The target is a DNA repair protein from Pseudomonadota: MNTMTVDDFHATIEFDPELDMFRGEILGLNGGADFYGKNPKELRTELKRSLQTFLDVCKEKGIEPRRHIA

The starting nanobody, numbered sequentially along its chain, is: EVQLLESGGGLVQPGGSLRLSCAASGRASEIKIYGWFRQAPGKGREFVATILEIGGRTYYGDSVKGRFTISRDNSKNTAYLQMNSLRAEDTAVYYCAAALVYTRGVRDERSYWYWGQGTQVTVSS

Backbone model:
């Protein structure tokens, strides 16, 4: 399993054969914030962009960004 | 902030066609996903179609597959829903929705953070 970490958020990375790209899924979110990239550098850039966008919307709407797992 | 405005609704006979438009403003160039949902009187909101920026990938609800086509024109920040072979069961208020990030739950209305006010489509003889 391939993973990345940015700012204490973890993402899983998997290959998307239809797009010939890698797709990331940020874990533990109260919602979804996926991203795509062709290589590790692009994946980290897109992870940061998607995460920041998700956090901004959560702040705007007053939503807790992390899913609480009992 | 994203604002969505639907247009193109109206009255049409069974078998007819309509094309809905969803004009986006604000951070519209950052929209990764457009979706269409509909709600008939007395029913819950139903997923109709979605289109992703990446790869132009599309998804359709089972009841509309083969009859409806979603598209987007990024130069105009607009999404479209071409509705062909319309039936009485397609009568509903159609809502445009959008998200600025990708998600796997494209059929789930909770994946969309921005919504239009809806446009009425009525299919009747």
């Amino acid at each position: 399993m391939n993973t990345m970490t940015v700012d204490d958020f973890h993402a899983t990375i998997e290959f998307d054969p239809e797009l010939d790209m890698f797709r990331g899924e940020i874990l533990g979110l109260n919602g979804g914030a996926d991203f795509y990239g062709k290589n590790p550098k692009e994946l980290r850039t897109e992870l940061k962009r998607s995460l920041q966008t998700f956090l901004d919307v959560c702040k705007e709407k007053g939503i807790e960004p992390r899913r609480h797992i009992a | 902030e994203v604002q969505l405005l639907e247009s193109g609704g109206g009255l049409v006979q069974p078998g007819g066609s309509l094309r809905l438009s969803c004009a986006a403003s604000g951070r519209a160039s950052e929209i990764k996903i457009y979706g269409w949902f509909r709600q008939a009187p007395g029913k819950g909101r139903e997923f109709v179609a979605t289109i992703l920026e990446i790869g132009g990938r599309t998804y359709y609800g089972d009841s509309v597959k083969g009859r409806f086509t979603i598209s987007r024109d990024n130069s105009k920040n607009t999404a479209y829903l071409q509705m062909n072979s319309l039936r009485a069961e397609d009568t509903a208020v159609y809502y445009c929705a959008a998200a600025l990030v990708y998600t796997r739950g494209v059929r789930d209305e909770r994946s969309y953070w921005y919504w239009g006010q809806g446009t009425q489509v009525t299919v009747s003889s």

All structures and effects on binding described here are computed, not measured.

The first step combines L100T and Y102D in the binder's CDR3 and is predicted to weaken binding greatly. In the starting design, Leu100 rests on the target's helical Thr53, while Tyr102 lies against the target's Asp34 and Tyr36 and forms a main-chain hydrogen bond with Asp34. The variant has no reliable pose. Both mutations remove nonpolar surface, and an aspartate beside Asp34 may add repulsion. The start remains the working design.

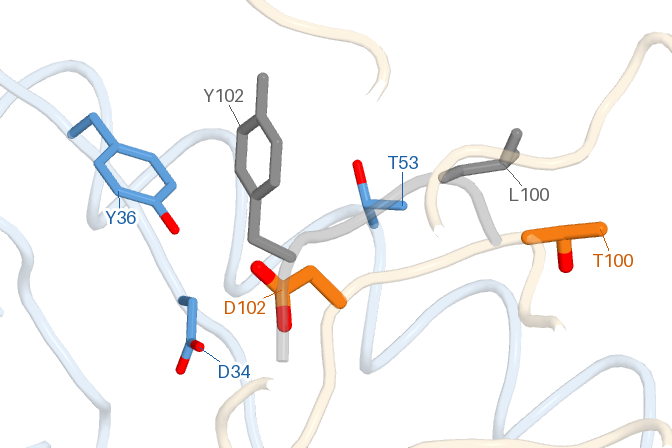
Y102D and L100T near target Asp34, Tyr36 and Thr53, with old side chains in gray, new ones in orange and target residues in blue. In every panel, a dashed line is a polar contact in that particular model; the description keeps to bonds found in a majority of the models.

With R57E in CDR2 and Y102L, the nanobody is expected to be a much weaker binder, and it cannot be placed with confidence. Its Arg57 normally forms salt bridges with the target's Asp16 and Glu18 and touches Leu19. A glutamate would face those acids with a like charge, a plausible penalty on top of losing the ring at 102. Neither mutation is kept.

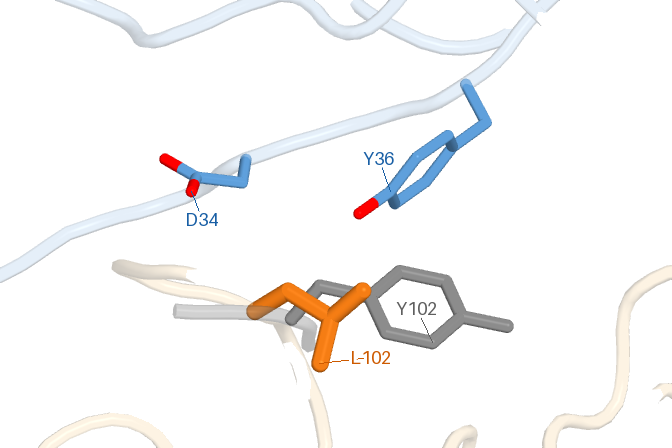
Y102L beside target Asp34 and Tyr36.

Next come I54T, Y102L and R104N, together computed to be highly unfavorable and set aside. The binder's Ile54, in CDR2, covers target Leu19, Met21 and Tyr36, and its Arg104, in CDR3, pairs with target Glu14, Glu25 and Asp34. Threonine offers less hydrophobic surface, and asparagine has neither the reach nor the charge of arginine. Without a dependable pose, the cause cannot be narrowed further.

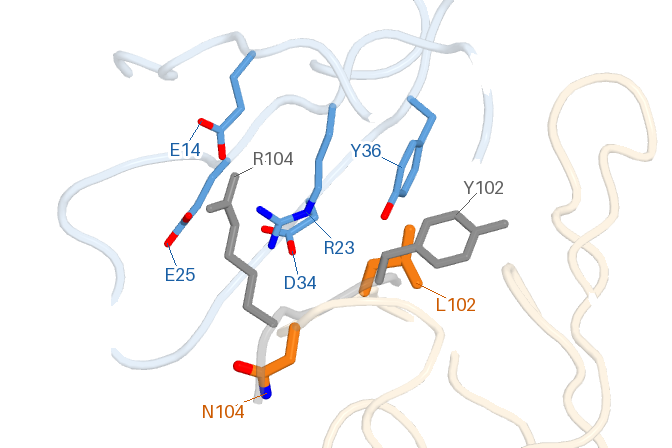
Y102L and R104N with target Glu14, Arg23, Glu25, Asp34 and Tyr36.

L52K and G55E in CDR2, with Y114G in CDR3, are predicted to weaken binding sharply and are dropped. Lys52 only grazes the target's Tyr36, as leucine did, Glu55 settles against target Leu19, and Gly114 loses the tyrosine's light contact with target Val57 and Glu60. These small changes hardly account for the result. Glu55 may sit too near the target's acidic Glu18, or the mutations may disturb the binder's loops.

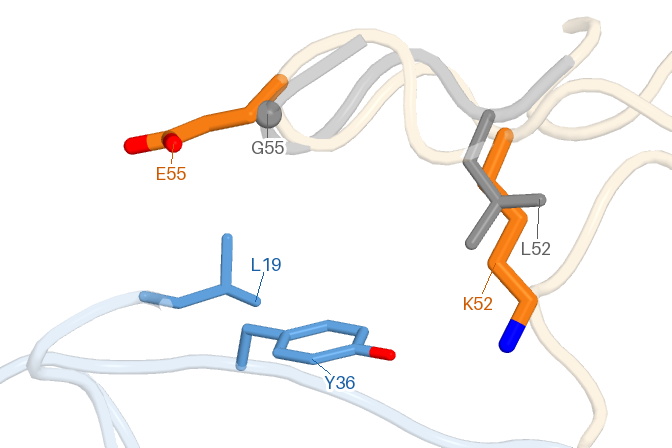
G55E and L52K near target Leu19 and Tyr36.

The pair I54V and W113Y is predicted to strengthen binding, and this variant becomes the working design. Val54 keeps the target's Leu19 and Tyr36 but gives up Met21. In CDR3, Tyr113 retains the tryptophan's contacts with target Val57 and Ile63 and its backbone hydrogen bond to Lys61, though it no longer packs against that lysine. Elsewhere, the binder's Glu1 and Tyr114 come to rest on target Glu60, and its Arg27 forms a salt bridge with target Asp56. The smaller side chains may let the binder seat better along the helix.

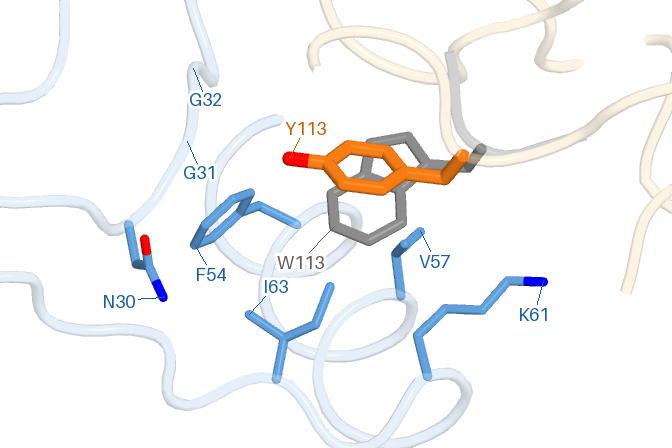
W113Y among target Phe54, Val57, Lys61 and Ile63.

Adding E30D in CDR1 and A99S and V101L in CDR3 yields what is expected to be a stronger binder, and all three are carried forward. Valine at 101 touched the target's Ala33, Ser50 and Thr53, whereas leucine trades Ser50 for Phe54, a good hydrophobic partner. Asp30 loses a faint contact with Thr53, position 99 has no lasting contact before or after, and the recently gained contacts of binder Glu1 and Arg27 disappear. Leu101 is the most visible change, but that does not establish it as the cause.

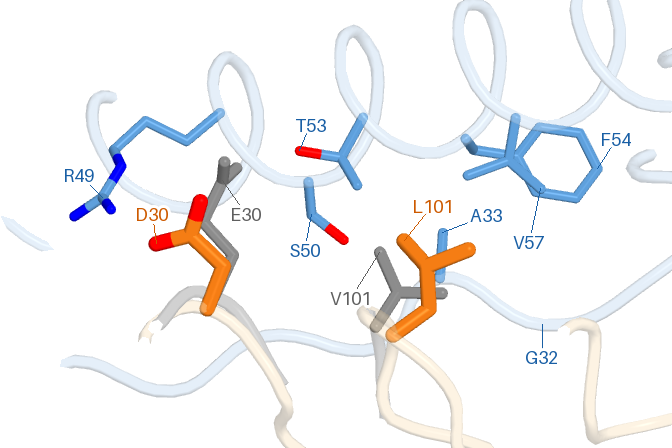
V101L and E30D with target Ala33, Arg49, Ser50, Thr53 and Phe54.

The combination of R27S in CDR1, L101K and Y102E is computed to be very unfavorable and is discarded. No credible pose emerges. The binder's Arg27 only brushed target Thr53, so the CDR3 mutations are the likelier cause. Lysine would bring a charge to the largely nonpolar patch around target Ala33 and Phe54. Glutamate would put an acid beside target Asp34, where the working design's Tyr102 makes main-chain hydrogen bonds with both Ala33 and Asp34.

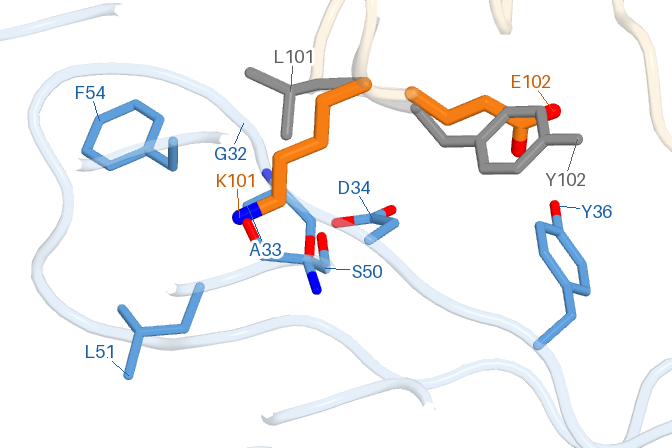
L101K and Y102E, laid onto the earlier design's pose, near target Ala33, Asp34, Tyr36 and Phe54.

R27N, G55R and Y102L together are predicted to weaken binding, so the working design stands. Leu102 preserves the main-chain bonds and the packing on target Asp34 and Tyr36, and also touches Arg23. The binder's Arg55 lies on target Leu19 and hydrogen-bonds to the backbone of Glu18, while Asn27 makes no stable contact. However, binder Arg57 loses Leu19 and binder Leu100 loses Thr53, suggesting that the new contacts come at the expense of established ones.

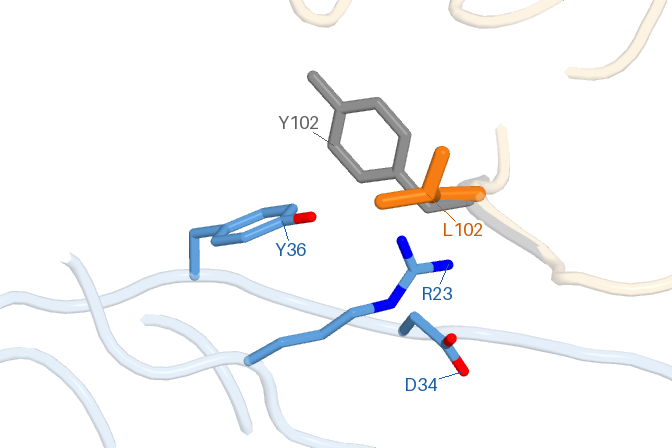
Y102L against target Arg23, Asp34 and Tyr36.

A step with R104Y and Y114Q gives a variant expected to be a far weaker binder, which is not retained. Tyr104 still lies across the target's Arg23 and Glu25 and touches Asp34, but it cannot replace the arginine's salt bridges, so packing alone seems insufficient here. Meanwhile, Gln114 loses the hydrogen bond to target Glu60 and the packing on Glu60 and Lys61 that Tyr114 provides in the working design.

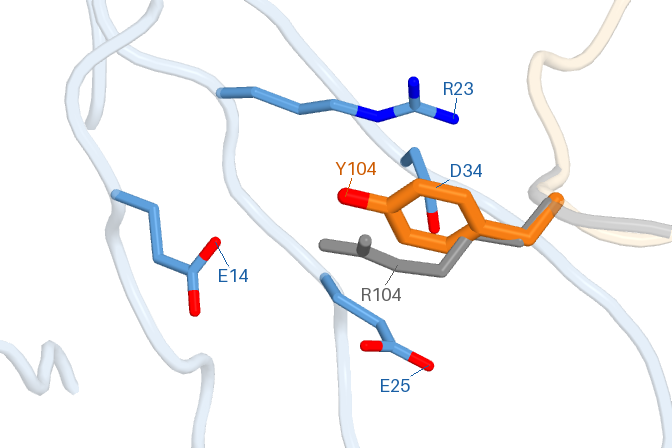
R104Y with target Glu14, Arg23, Glu25 and Asp34.

Y102E, R104D and Y113L are computed to be strongly unfavorable as a set and are left behind. Glu102 still contacts target Asp34 and Tyr36 but loses the main-chain bond to Ala33. Asp104 forfeits the salt bridges and scarcely reaches Asp34, and Leu113 keeps target Val57 and the backbone bond to Lys61 but not Ile63. Presenting new carboxylates to an already acidic surface probably accounts for much of the decline.

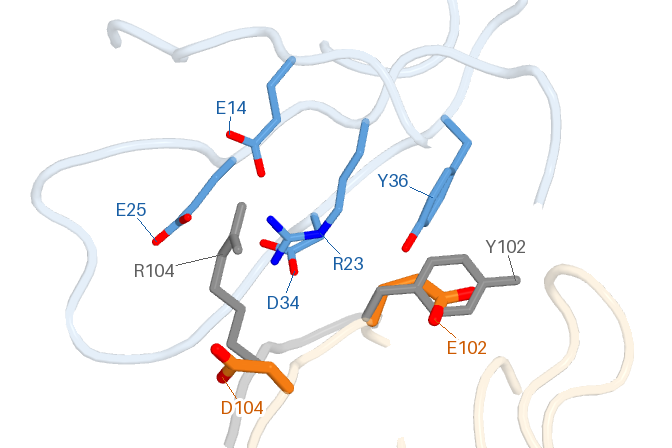
Y102E and R104D facing target Glu14, Arg23, Glu25, Asp34 and Tyr36.

When V54I is paired with L101F, binding is predicted to weaken, and the working design is unchanged. Ile54 regains the target's Met21, and Phe101 adds target Gly32 and Val57 to the leucine's partners. The broader contacts do not explain the outcome. One or both side chains may be too bulky for an easy fit, which would agree with the earlier predicted gain when Val54 came in.

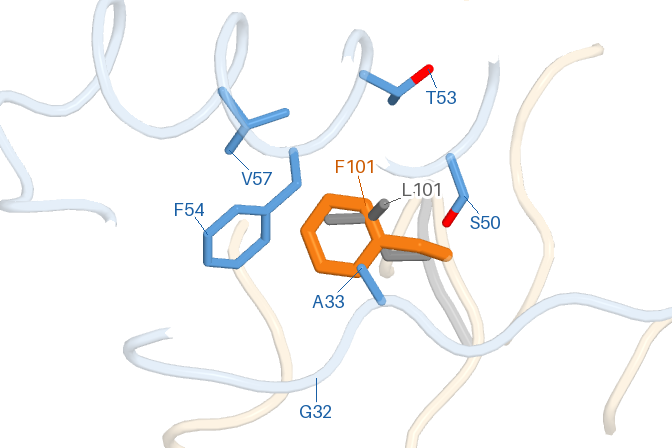
L101F among target Gly32, Ala33, Thr53, Phe54 and Val57.

The variant carrying Y102T and Y113D is expected to be a much weaker binder and is not adopted. Thr102 holds on to target Asp34 but loses Tyr36 and the main-chain bond to Ala33. Asp113 keeps target Val57 and the backbone bond to Lys61 but loses Ile63, and the binder's Arg104 no longer pairs with Asp34. Short polar side chains appear to cover these sites poorly compared with tyrosine.

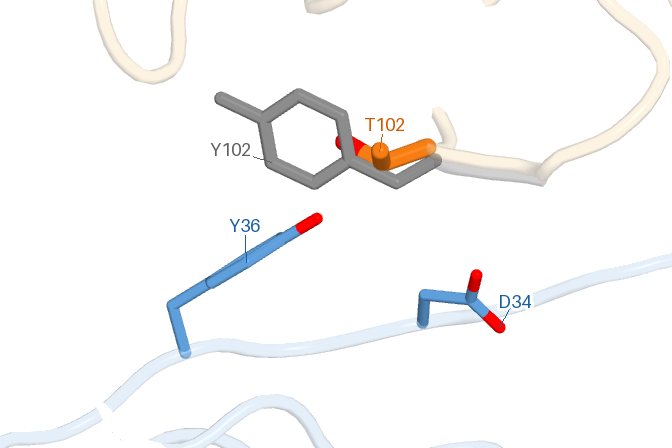
Y102T beside target Asp34 and Tyr36.

Introducing V54M, L100I and R104F is computed to be highly unfavorable, and none is carried forward. The model finds no trustworthy pose. Methionine lengthens the side chain facing target Leu19 and Tyr36, and isoleucine changes the shape offered to Thr53. Phenylalanine leaves target Glu14, Glu25 and Asp34 without their positive partner, the likeliest problem given that every variant lacking Arg104 has fared far worse.

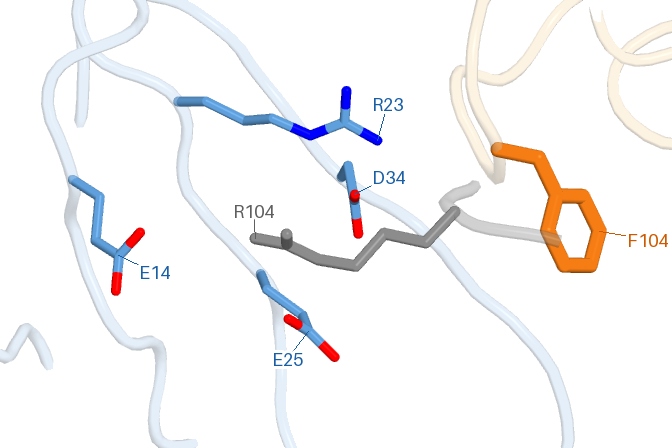
R104F near target Glu14, Arg23, Glu25 and Asp34.

R57G, L101T and Y102F are predicted to weaken binding greatly and are also set aside. Thr101 keeps the leucine's partners and adds a hydrogen bond to the backbone of target Gly32, while Phe102 keeps the tyrosine's packing but loses the main-chain bond to Ala33. Gly57 gives up target Asp16, Glu18 and Leu19 altogether, plausibly the main cost. New contacts from binder Arg27 to target Asp56 and from binder Leu100 to target Val57 do not compensate.

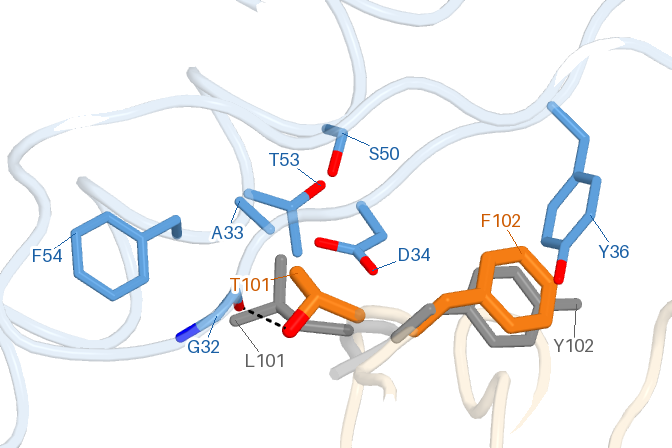
L101T and Y102F with target Gly32, Ala33, Asp34, Tyr36, Thr53 and Phe54.

G56N in CDR2 with L101V is computed to be roughly neutral, and the working design stays as it is. Position 56 has no persistent target contact as either residue. Val101 touches target Thr53 and Phe54 but not Ala33, while the neighboring Leu100 picks up target Val57. Either aliphatic residue seems to serve at 101, which cautions against crediting the earlier gain to V101L alone.

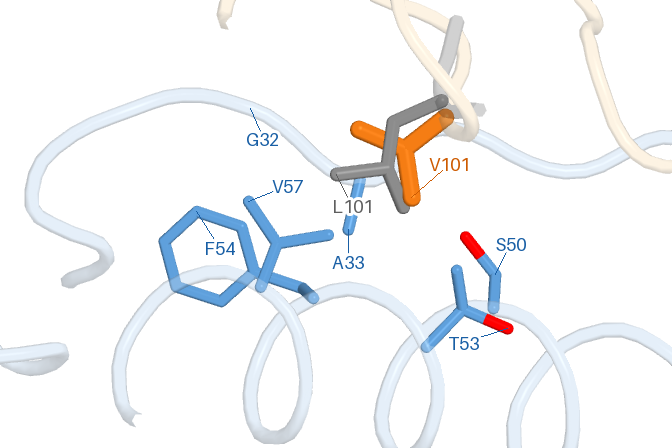
L101V near target Ala33, Thr53, Phe54 and Val57.

With R27F and Y113K, the nanobody is expected to be a weaker binder, and both mutations are dropped. Phe27 finds no steady partner. Lys113 retains the backbone bond to target Lys61 but loses Val57 and Ile63, although binder Thr103 gains a contact with target Gly32. The backbone bond tolerates many side chains, so the value of Tyr113 probably lies in how its ring fits the hydrophobic surface.

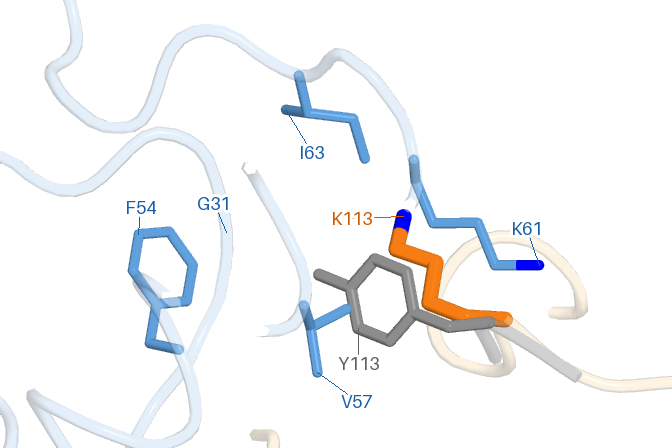
Y113K with target Val57, Lys61 and Ile63.

R27W together with Y113W is predicted to weaken binding and is not taken up. The pose shifts: Trp27 occupies target Lys61 and Ile63, while Trp113 lies on target Gly31, Gly32, Phe54 and Val57 and hydrogen-bonds to the Gly32 backbone. Binder Asp30 gains a salt bridge with Lys61, but Val54 leaves target Leu19 and Tyr36, and Arg57 loses target Asp16. The large rings seem to win contacts around the helix by pulling CDR2 off its site.

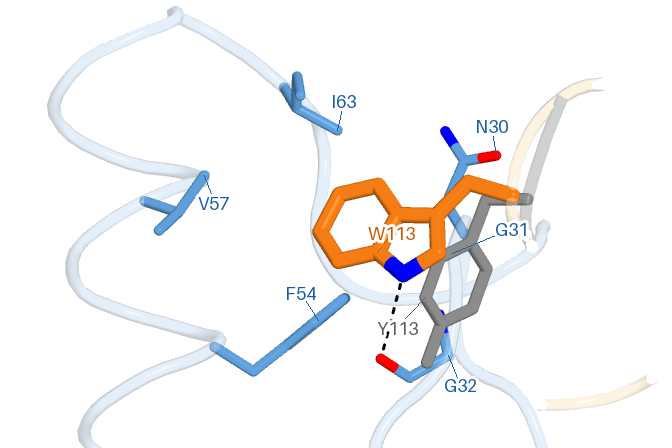
Y113W, with the old binder laid onto the new pose, near target Gly31, Gly32, Phe54 and Val57.

The best design overall carries E30D, I54V, A99S, V101L and W113Y, has a confidently modeled interface, and is expected to be a far stronger binder than the start: EVQLLESGGGLVQPGGSLRLSCAASGRASDIKIYGWFRQAPGKGREFVATILEVGGRTYYGDSVKGRFTISRDNSKNTAYLQMNSLRAEDTAVYYCAASLLYTRGVRDERSYYYWGQGTQVTVSS

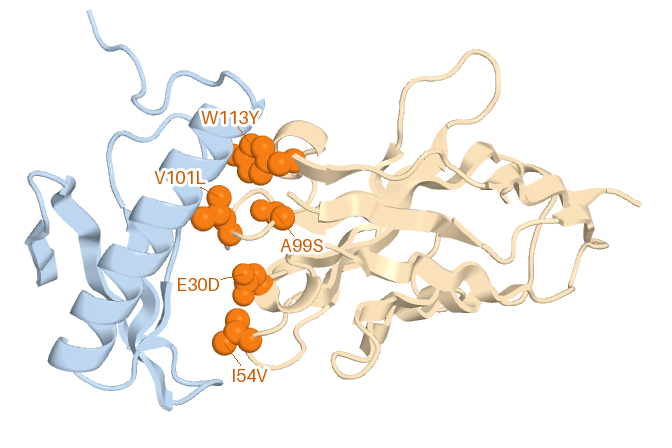
The whole final complex, with the target in pale blue, the binder in pale orange and side chains that differ from the start as orange spheres.

For this target, the predictions favor positive charge against the acidic strands and loops: binder Arg104 for Glu14, Glu25 and Asp34, and binder Arg57 for Asp16 and Glu18, even though both sit near the target's Arg23. They favor tyrosine at binder position 102, lying on target Asp34 and Tyr36 with its main chain bonded to Ala33 and Asp34. Moderate aliphatic side chains suit binder positions 54, 100 and 101, with valine at 54 on target Leu19 and Tyr36, leucine at 100 on Thr53, and leucine or valine at 101 on Thr53 and Phe54. Toward the end of the helix, they favor binder Tyr113 over target Val57 and Ile63, and binder Tyr114 against Glu60 and Lys61.

Because mutations were always made in groups, these preferences are inferences. The predictions argue against removing either arginine, placing acids opposite the target's acids, replacing the interface tyrosines with small or charged residues, and adding bulk merely to gain contacts.